# Fitting a minibinder to a YpoC-like domain

How do you cover exposed aromatic side chains while accommodating the charged and polar groups around them? That is the problem at this site on a YpoC-like domain-containing protein from Jeotgalibacillus, where burying a greasy surface can also take water away from its neighbors.

Target sequence: MNNKIELQNRYKNELFFSGDEIELALPLKEGGLFQPYFQPEFQWSQTDQRPPWEEINYWLPLLKEEWELINDRLTSNFDKNNPAVKQDMVKGFSIFFMMLFWSNGKPVDVNSWKESSLPFKTTCLNLIERLEFALNNADSYFARIQLNELVLEIHKKSAKKLALQSVQKKSPKE

Starting 72-residue minibinder: SNLSDDEIRRILEAAAEVLAPEYPDQHEFEMAMHELMQNYPMSLAFTVRLMARLIEIWKAADAARRARGGGR

Modelled complex:
């Protein structure tokens, strides 16, 4: 069963979506990430599930594992004439946006991400310059280097924050 | 070394002008330039800005090569 829905403004970025509508192939595949891009947010909006940023303990390791698979493909088979390289870079960008925004308790905003990310406490060094470069040069060797480093940085900071929260819950002062 | 960011930029841009015609593959050019950058102390922000500029130099050389009909 397919539903056409109007694409929310925060998703309007031609790297990920074309046009003002998206057709969803319902039911969405459990645990899927990319059909459509930002799939867990569409799952949340179509059901009574909790929003993905309230389940970051669940999503963070799954996103990291998927990035590792994608990055291994990119590293082993980098060929600019292979259209799968561009597709894998776009998947990688979507993973980074999910990690970044969900780590800060926010839904993804790929339309106005520079402004939306300004107040983020869990972020990357020189985020705007590095991510803007990578997005504008998605088929570039150096864009892949920057994307991988950005993913590793946000994963490390988010995992550290979650671990500290876990320690605080286990050892309340008496 | 006490090279300023402007001095590093000039050195690497000059290297890119010489090397870009020899690299018909942009990814190989970027790898070569990234390797050269390892010889200089550079902040992350400066590295990203400089690489963007070096890619522009490569694209100009690639366009010139294609205009001569010896291209790809």

Every structure and outcome here is a model's prediction, untested by experiment.

Binder helix 2 faces the target's F78, K80 and the stretch from D139 to F142. Helix 3 lies across target F133, reaching L125, E129, R130 and Q146. Mutations are always in the binder, and each mutant is built on, and compared with, the best design so far.

## Helix 3 at the target's phenylalanines

L54F is predicted to be advantageous. The leucine has no consistent target contact, whereas the phenylalanine rests against target F142, probably because its larger ring can span the gap. Nearby, binder H34 moves from F142 to I145, and binder E30 gains packing on F142 while losing a hydrogen bond to S140. This becomes the best design so far.

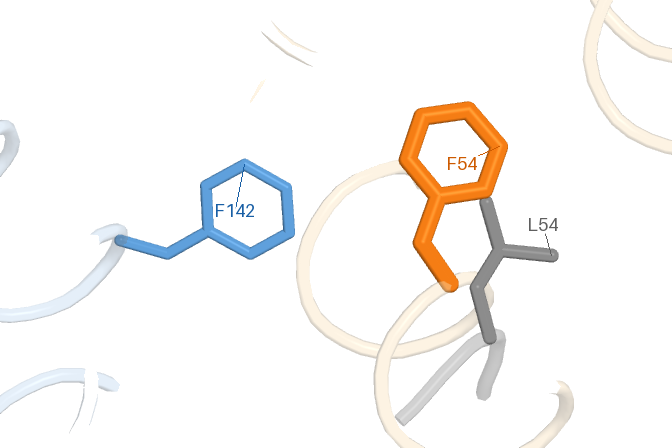
L54F beside target F142, with the old side chain gray, the new one orange and target residues blue. Each close-up shows one of several predicted models, with close polar atoms joined by dashes; the text counts only contacts that most of the models share.

Combining M51A with A52K is predicted to be damaging. Binder M51 reaches target F133, F142, I145 and Q146, while alanine keeps only the phenylalanines. K52 still touches F133, as A52 does, but brings a charge to a nonpolar surface. Either mutation could be responsible, and the pair is discarded.

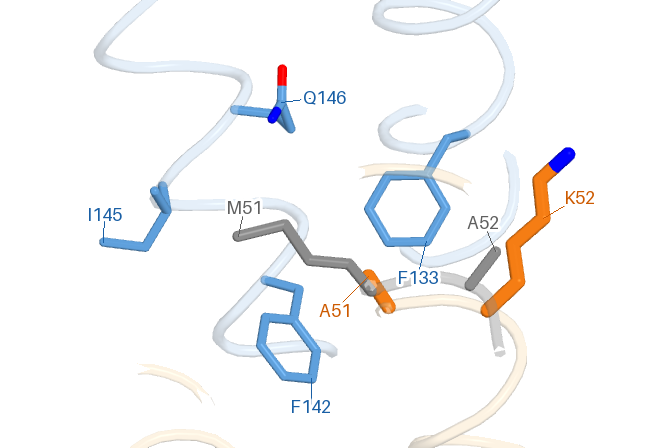
M51A and A52K with target F133, F142, I145 and Q146.

On its own, M51A is predicted to be tolerated, with no clear change. The alanine again gives up target I145 and Q146, so methionine's reach seems dispensable. That points to A52K, at least in this combination, as the previous mutant's problem. With no gain on offer, M51 stays.

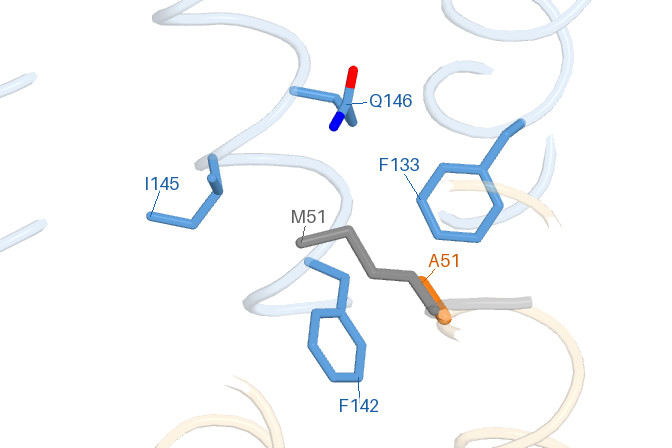
M51A with target F133, F142, I145 and Q146.

## Helix 2 along target S140 and Y141

The pairing of Q26Y and E30H is predicted to be severely damaging, and the model cannot place the binder reliably. Binder Q26 only grazes target K80 and S140. E30, however, lies against S140, Y141 and F142 and hydrogen-bonds to the backbone of the latter two. Histidine may be a poor substitute for that carboxylate, though the tyrosine's share is unknown. Neither is kept.

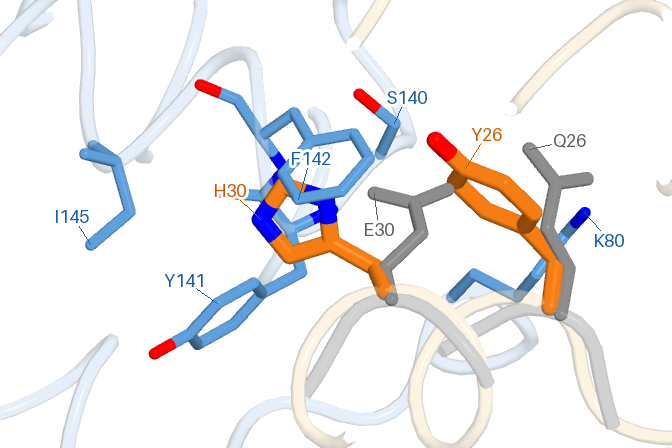
Q26Y and E30H laid onto the earlier pose, with target K80, S140, Y141, F142 and I145.

For H27G with M31A, the prediction is damaging. Binder H27 sits against target F78 and Y141, which glycine hardly reaches, while A31 retains methionine's contact with Y141. Thinner coverage of the rings could explain this, as could glycine's tendency to destabilize helices. Both are dropped.

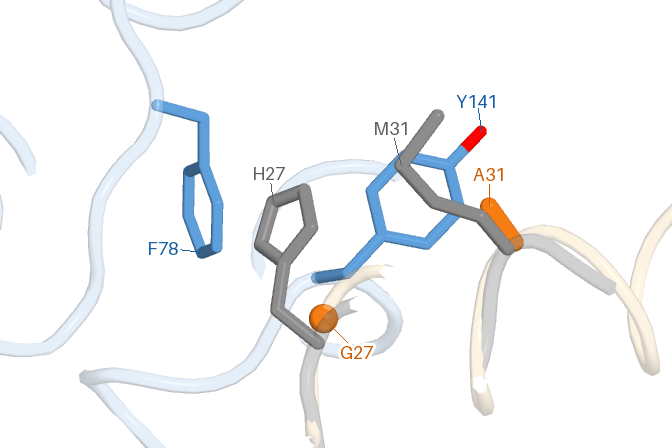
H27G and M31A near target F78 and Y141.

## Helix 3 from target R130 to Q146

V48R is predicted to be highly damaging and leaves no trustworthy binding pose. The valine nestles among target E129, R130, F133 and Q146. Arginine is probably too long for that space, and it brings a positive charge toward R130. The valine remains.

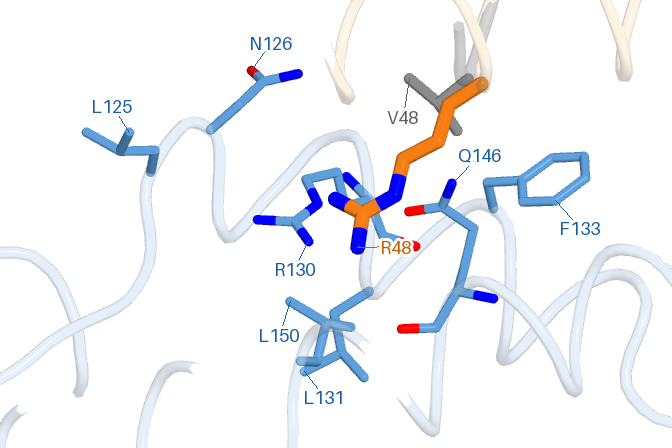
V48R laid onto the earlier pose, with target L125, N126, R130, L131, F133, Q146 and L150.

The model predicts M51E to be very damaging. Glutamate still contacts target F133 and F142 and even hydrogen-bonds to Q146, but loses I145. Since alanine is acceptable here, lost packing is an unlikely cause. More plausibly, the new bond cannot repay the cost of burying a carboxylate against phenylalanines. The mutant is rejected.

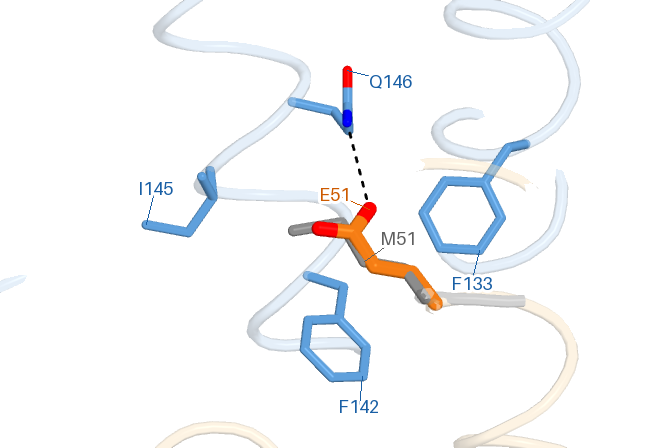
M51E with target F133, F142, I145 and Q146.

T47I is predicted to be tolerated, leaving things about level. Both threonine and isoleucine merely brush target Q146, so the extra hydrophobic surface apparently finds little to cover. T47 is retained.

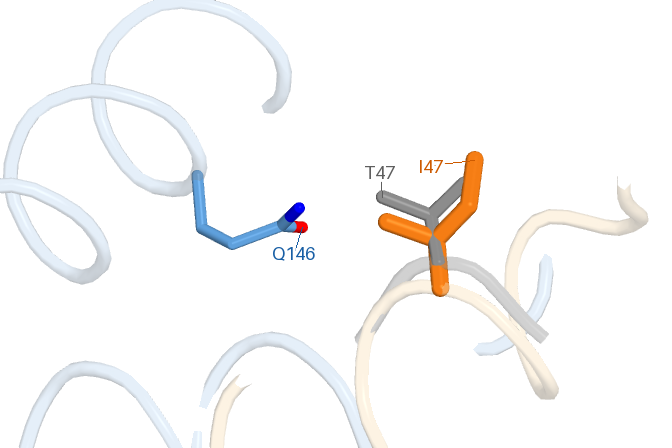
T47I near target Q146.

Together, L44K and T47N are predicted to be damaging. Binder L44 rests on target L125 and R130. Lysine loses L125 and forms a salt bridge with target E149, but also sits close to the like-charged R130. N47 skims F142 instead of Q146, and binder F54 loses its contact with F142. Repulsion and disturbed packing may both contribute, and neither mutation is carried forward.

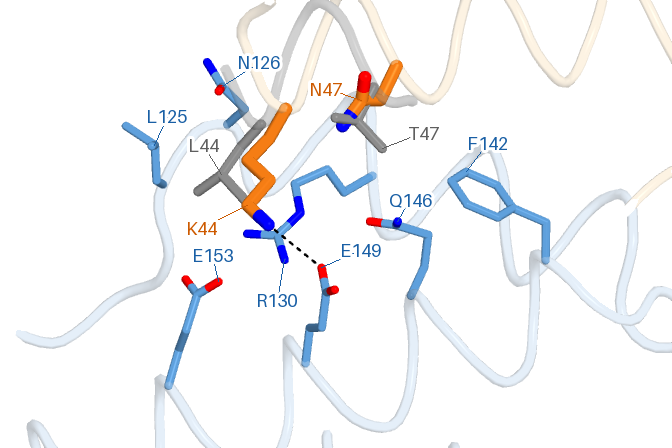
L44K and T47N with target L125, N126, R130, F142, Q146, E149 and E153.

## Both helices around target F142

M33I plus M51L is predicted to be tolerated, with essentially no net effect. I33 makes firm contact with target F142, which M33 scarcely touches. L51 keeps F133, F142 and Q146 but loses I145. These nonpolar swaps may be individually neutral or may cancel out, and the best design so far stands.

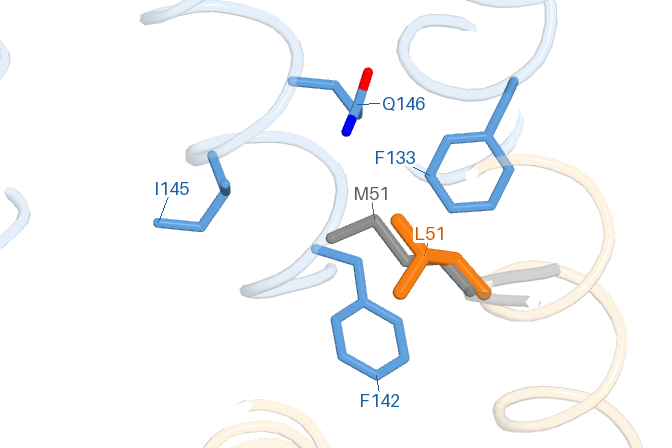
M51L with target F133, F142, I145 and Q146.

Q26F with E30Q is predicted to be strongly damaging. F26 only grazes target S140. Q30 preserves the backbone hydrogen bonds to Y141 and F142, although it no longer lies against S140. A neutral amide may make those bonds weaker than a carboxylate does, but the largely unpartnered phenylalanine could also matter. The pair is set aside.

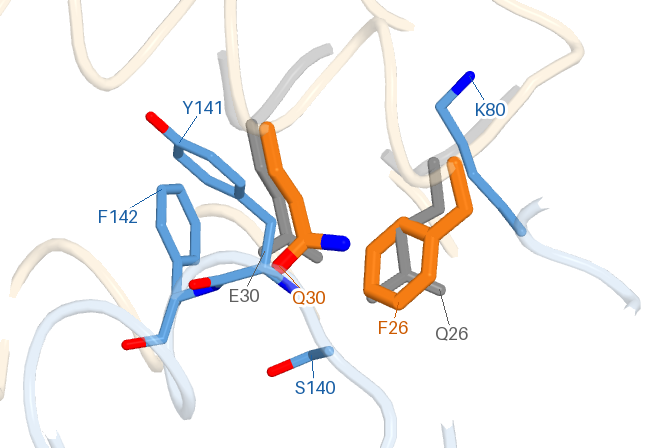
Q26F and E30Q with target K80, S140, Y141 and F142.

## The polar margins and target backbone

Pairing Q26Y with R49H is predicted to be very damaging. The tyrosine settles against target K80 and S140, making more contact than glutamine. The shorter histidine, however, loses R49's salt bridge and packing with target E129. That loss is a plausible cause, but the tyrosine remains a suspect, since no mutant tests it alone. Both are discarded.

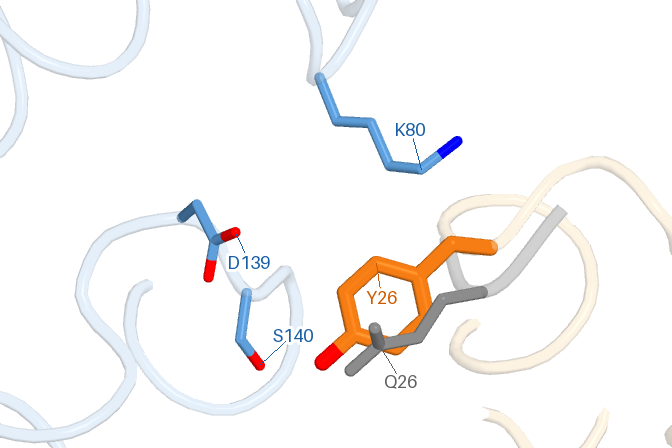
Q26Y with target K80, D139 and S140.

E30R alone is predicted to be severely damaging, with no dependable placement of the binder. Target Y141 and F142 lie where a loop enters a helix, which typically leaves backbone NH groups available. Glutamate can accept their hydrogen bonds, whereas arginine's side chain is a donor and likely a mismatch. E30 stays.

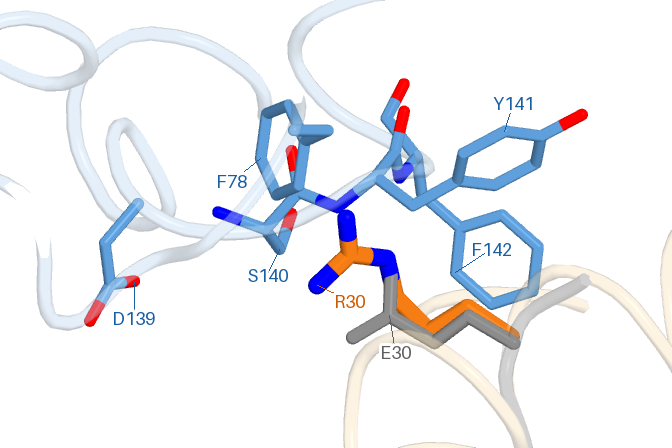
E30R laid onto the earlier pose, with target F78, D139, S140, Y141 and F142.

When E30R is joined by L44H, the mutant is again predicted to be highly damaging, and its pose is unresolved. E30R suffices for that result, so we learn little about histidine replacing leucine beside target L125 and R130. This mutant is also dropped.

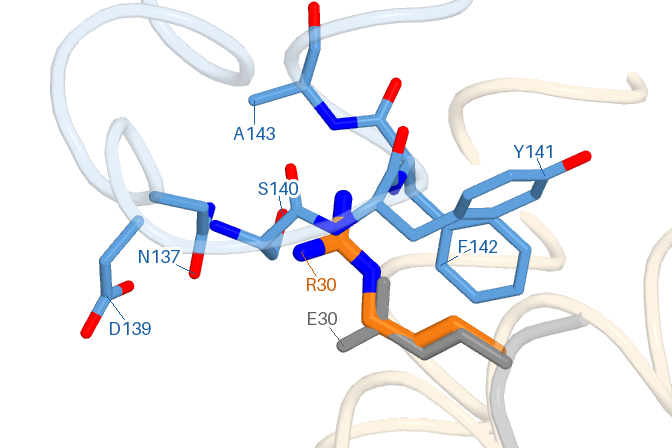
E30R laid onto the earlier pose, with target N137, D139, S140, Y141, F142 and A143.

## Along target Y141 and F133

H34I is predicted to be strongly damaging. Binder H34 hydrogen-bonds to target Y141 and contacts Y141 and I145. Isoleucine touches Y141 and F142 but cannot make that bond, and binder V48 and M51 both lose target Q146. The branched side chain seems to upset the fit beyond its own position, so histidine is kept.

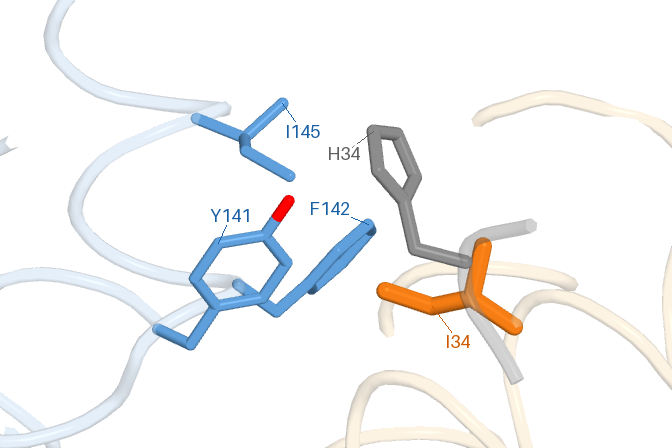
H34I with target Y141, F142 and I145.

The combination of L44P and I55L is predicted to be advantageous. Proline keeps target R130 but loses L125, and neighboring binder A45 gains contact with target N126. L55 touches the same F133, N137 and F142 as isoleucine. The contacts do not clearly explain the gain, though proline may suit the start of helix 3, and leucine generally favors helices more than isoleucine. Both enter the best design so far.

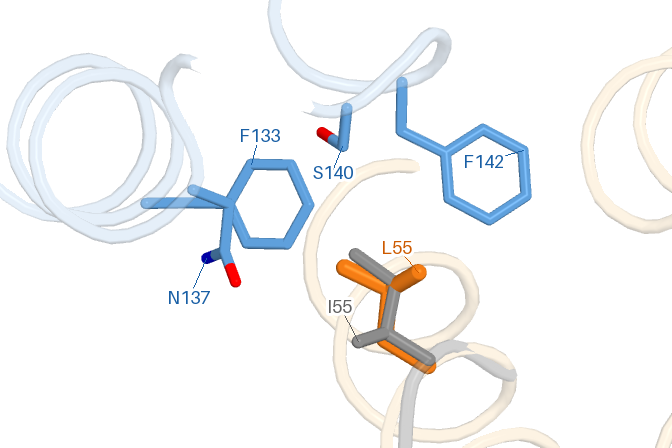
I55L with target F133, N137, S140 and F142.

H27T with A32R is predicted to be advantageous. Here H27 contacts target K80, S140 and Y141 and hydrogen-bonds to the D139 backbone, while threonine keeps only Y141. Position 32 has no lasting target contact before or after. Binder Q26 now rests on K80, and H34 loses its hydrogen bond to Y141, suggesting that bond is not essential. The contacts leave the improvement unexplained, and neither mutation can be credited separately. Both are carried forward.

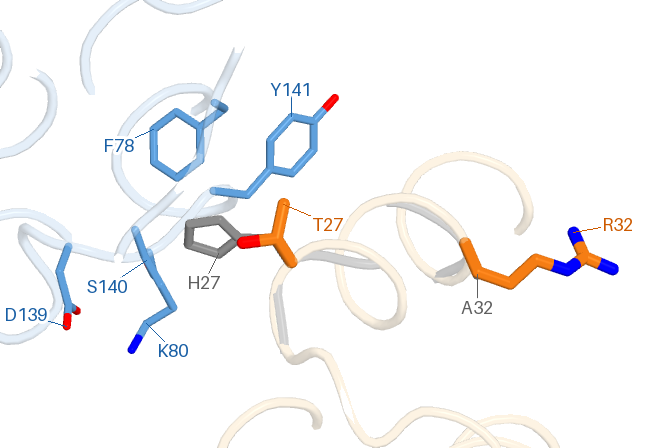
H27T and A32R with target F78, K80, D139, S140 and Y141.

E30S alongside A52K is predicted to be damaging. Serine still touches target Y141 and F142 but loses glutamate's backbone hydrogen bonds, probably because it is too short. K52 again sits on F133 in place of alanine. With the lysine already under suspicion, the cost cannot be assigned to serine alone. Neither is adopted.

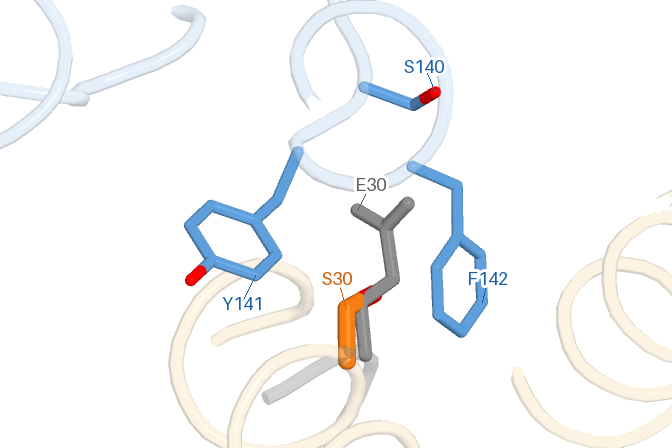
E30S with target S140, Y141 and F142.

## The whole interface

The best design overall carries H27T, A32R, L44P, L54F and I55L. It is predicted to be far better than the starting design, and its interface is modelled with confidence.

Final sequence: SNLSDDEIRRILEAAAEVLAPEYPDQTEFEMRMHELMQNYPMSPAFTVRLMARFLEIWKAADAARRARGGGR

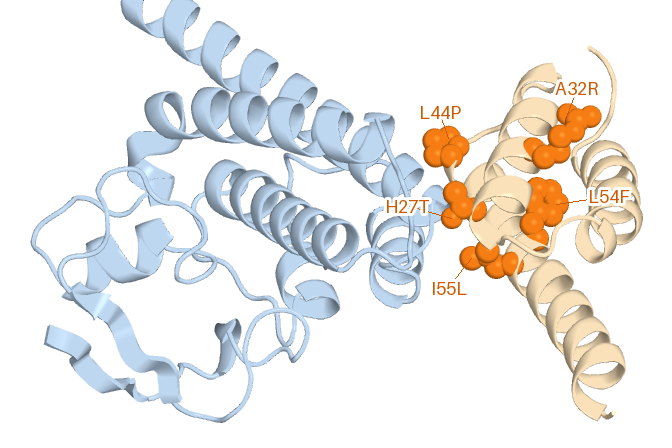
The final complex, with the target pale blue, the binder pale orange and side chains that differ from the start shown as orange spheres.

The predictions favor nonpolar coverage of target F133 and F142 by binder helix 3: compact V48 and A52, aromatic F54, and L55. Position 51 accepts methionine, alanine and apparently leucine. On helix 2, they favor E30 bonding to the backbone of target Y141 and F142, H34 beside I145, and T27 and M31 against Y141. At the margins, they support R49 paired with target E129, and P44 beside R130, although R49, P44, L55, T27 and R32 are never assessed singly.

The clearest things to avoid are arginine at 30 or 48, glutamate at 51 and isoleucine at 34. Combined mutants also argue, less firmly, against lysine at 44 or 52, aromatics at 26 and glycine at 27. Overall, the predictions favor keeping charges off the target's phenylalanines and placing them where they meet a complementary partner without a like charge nearby.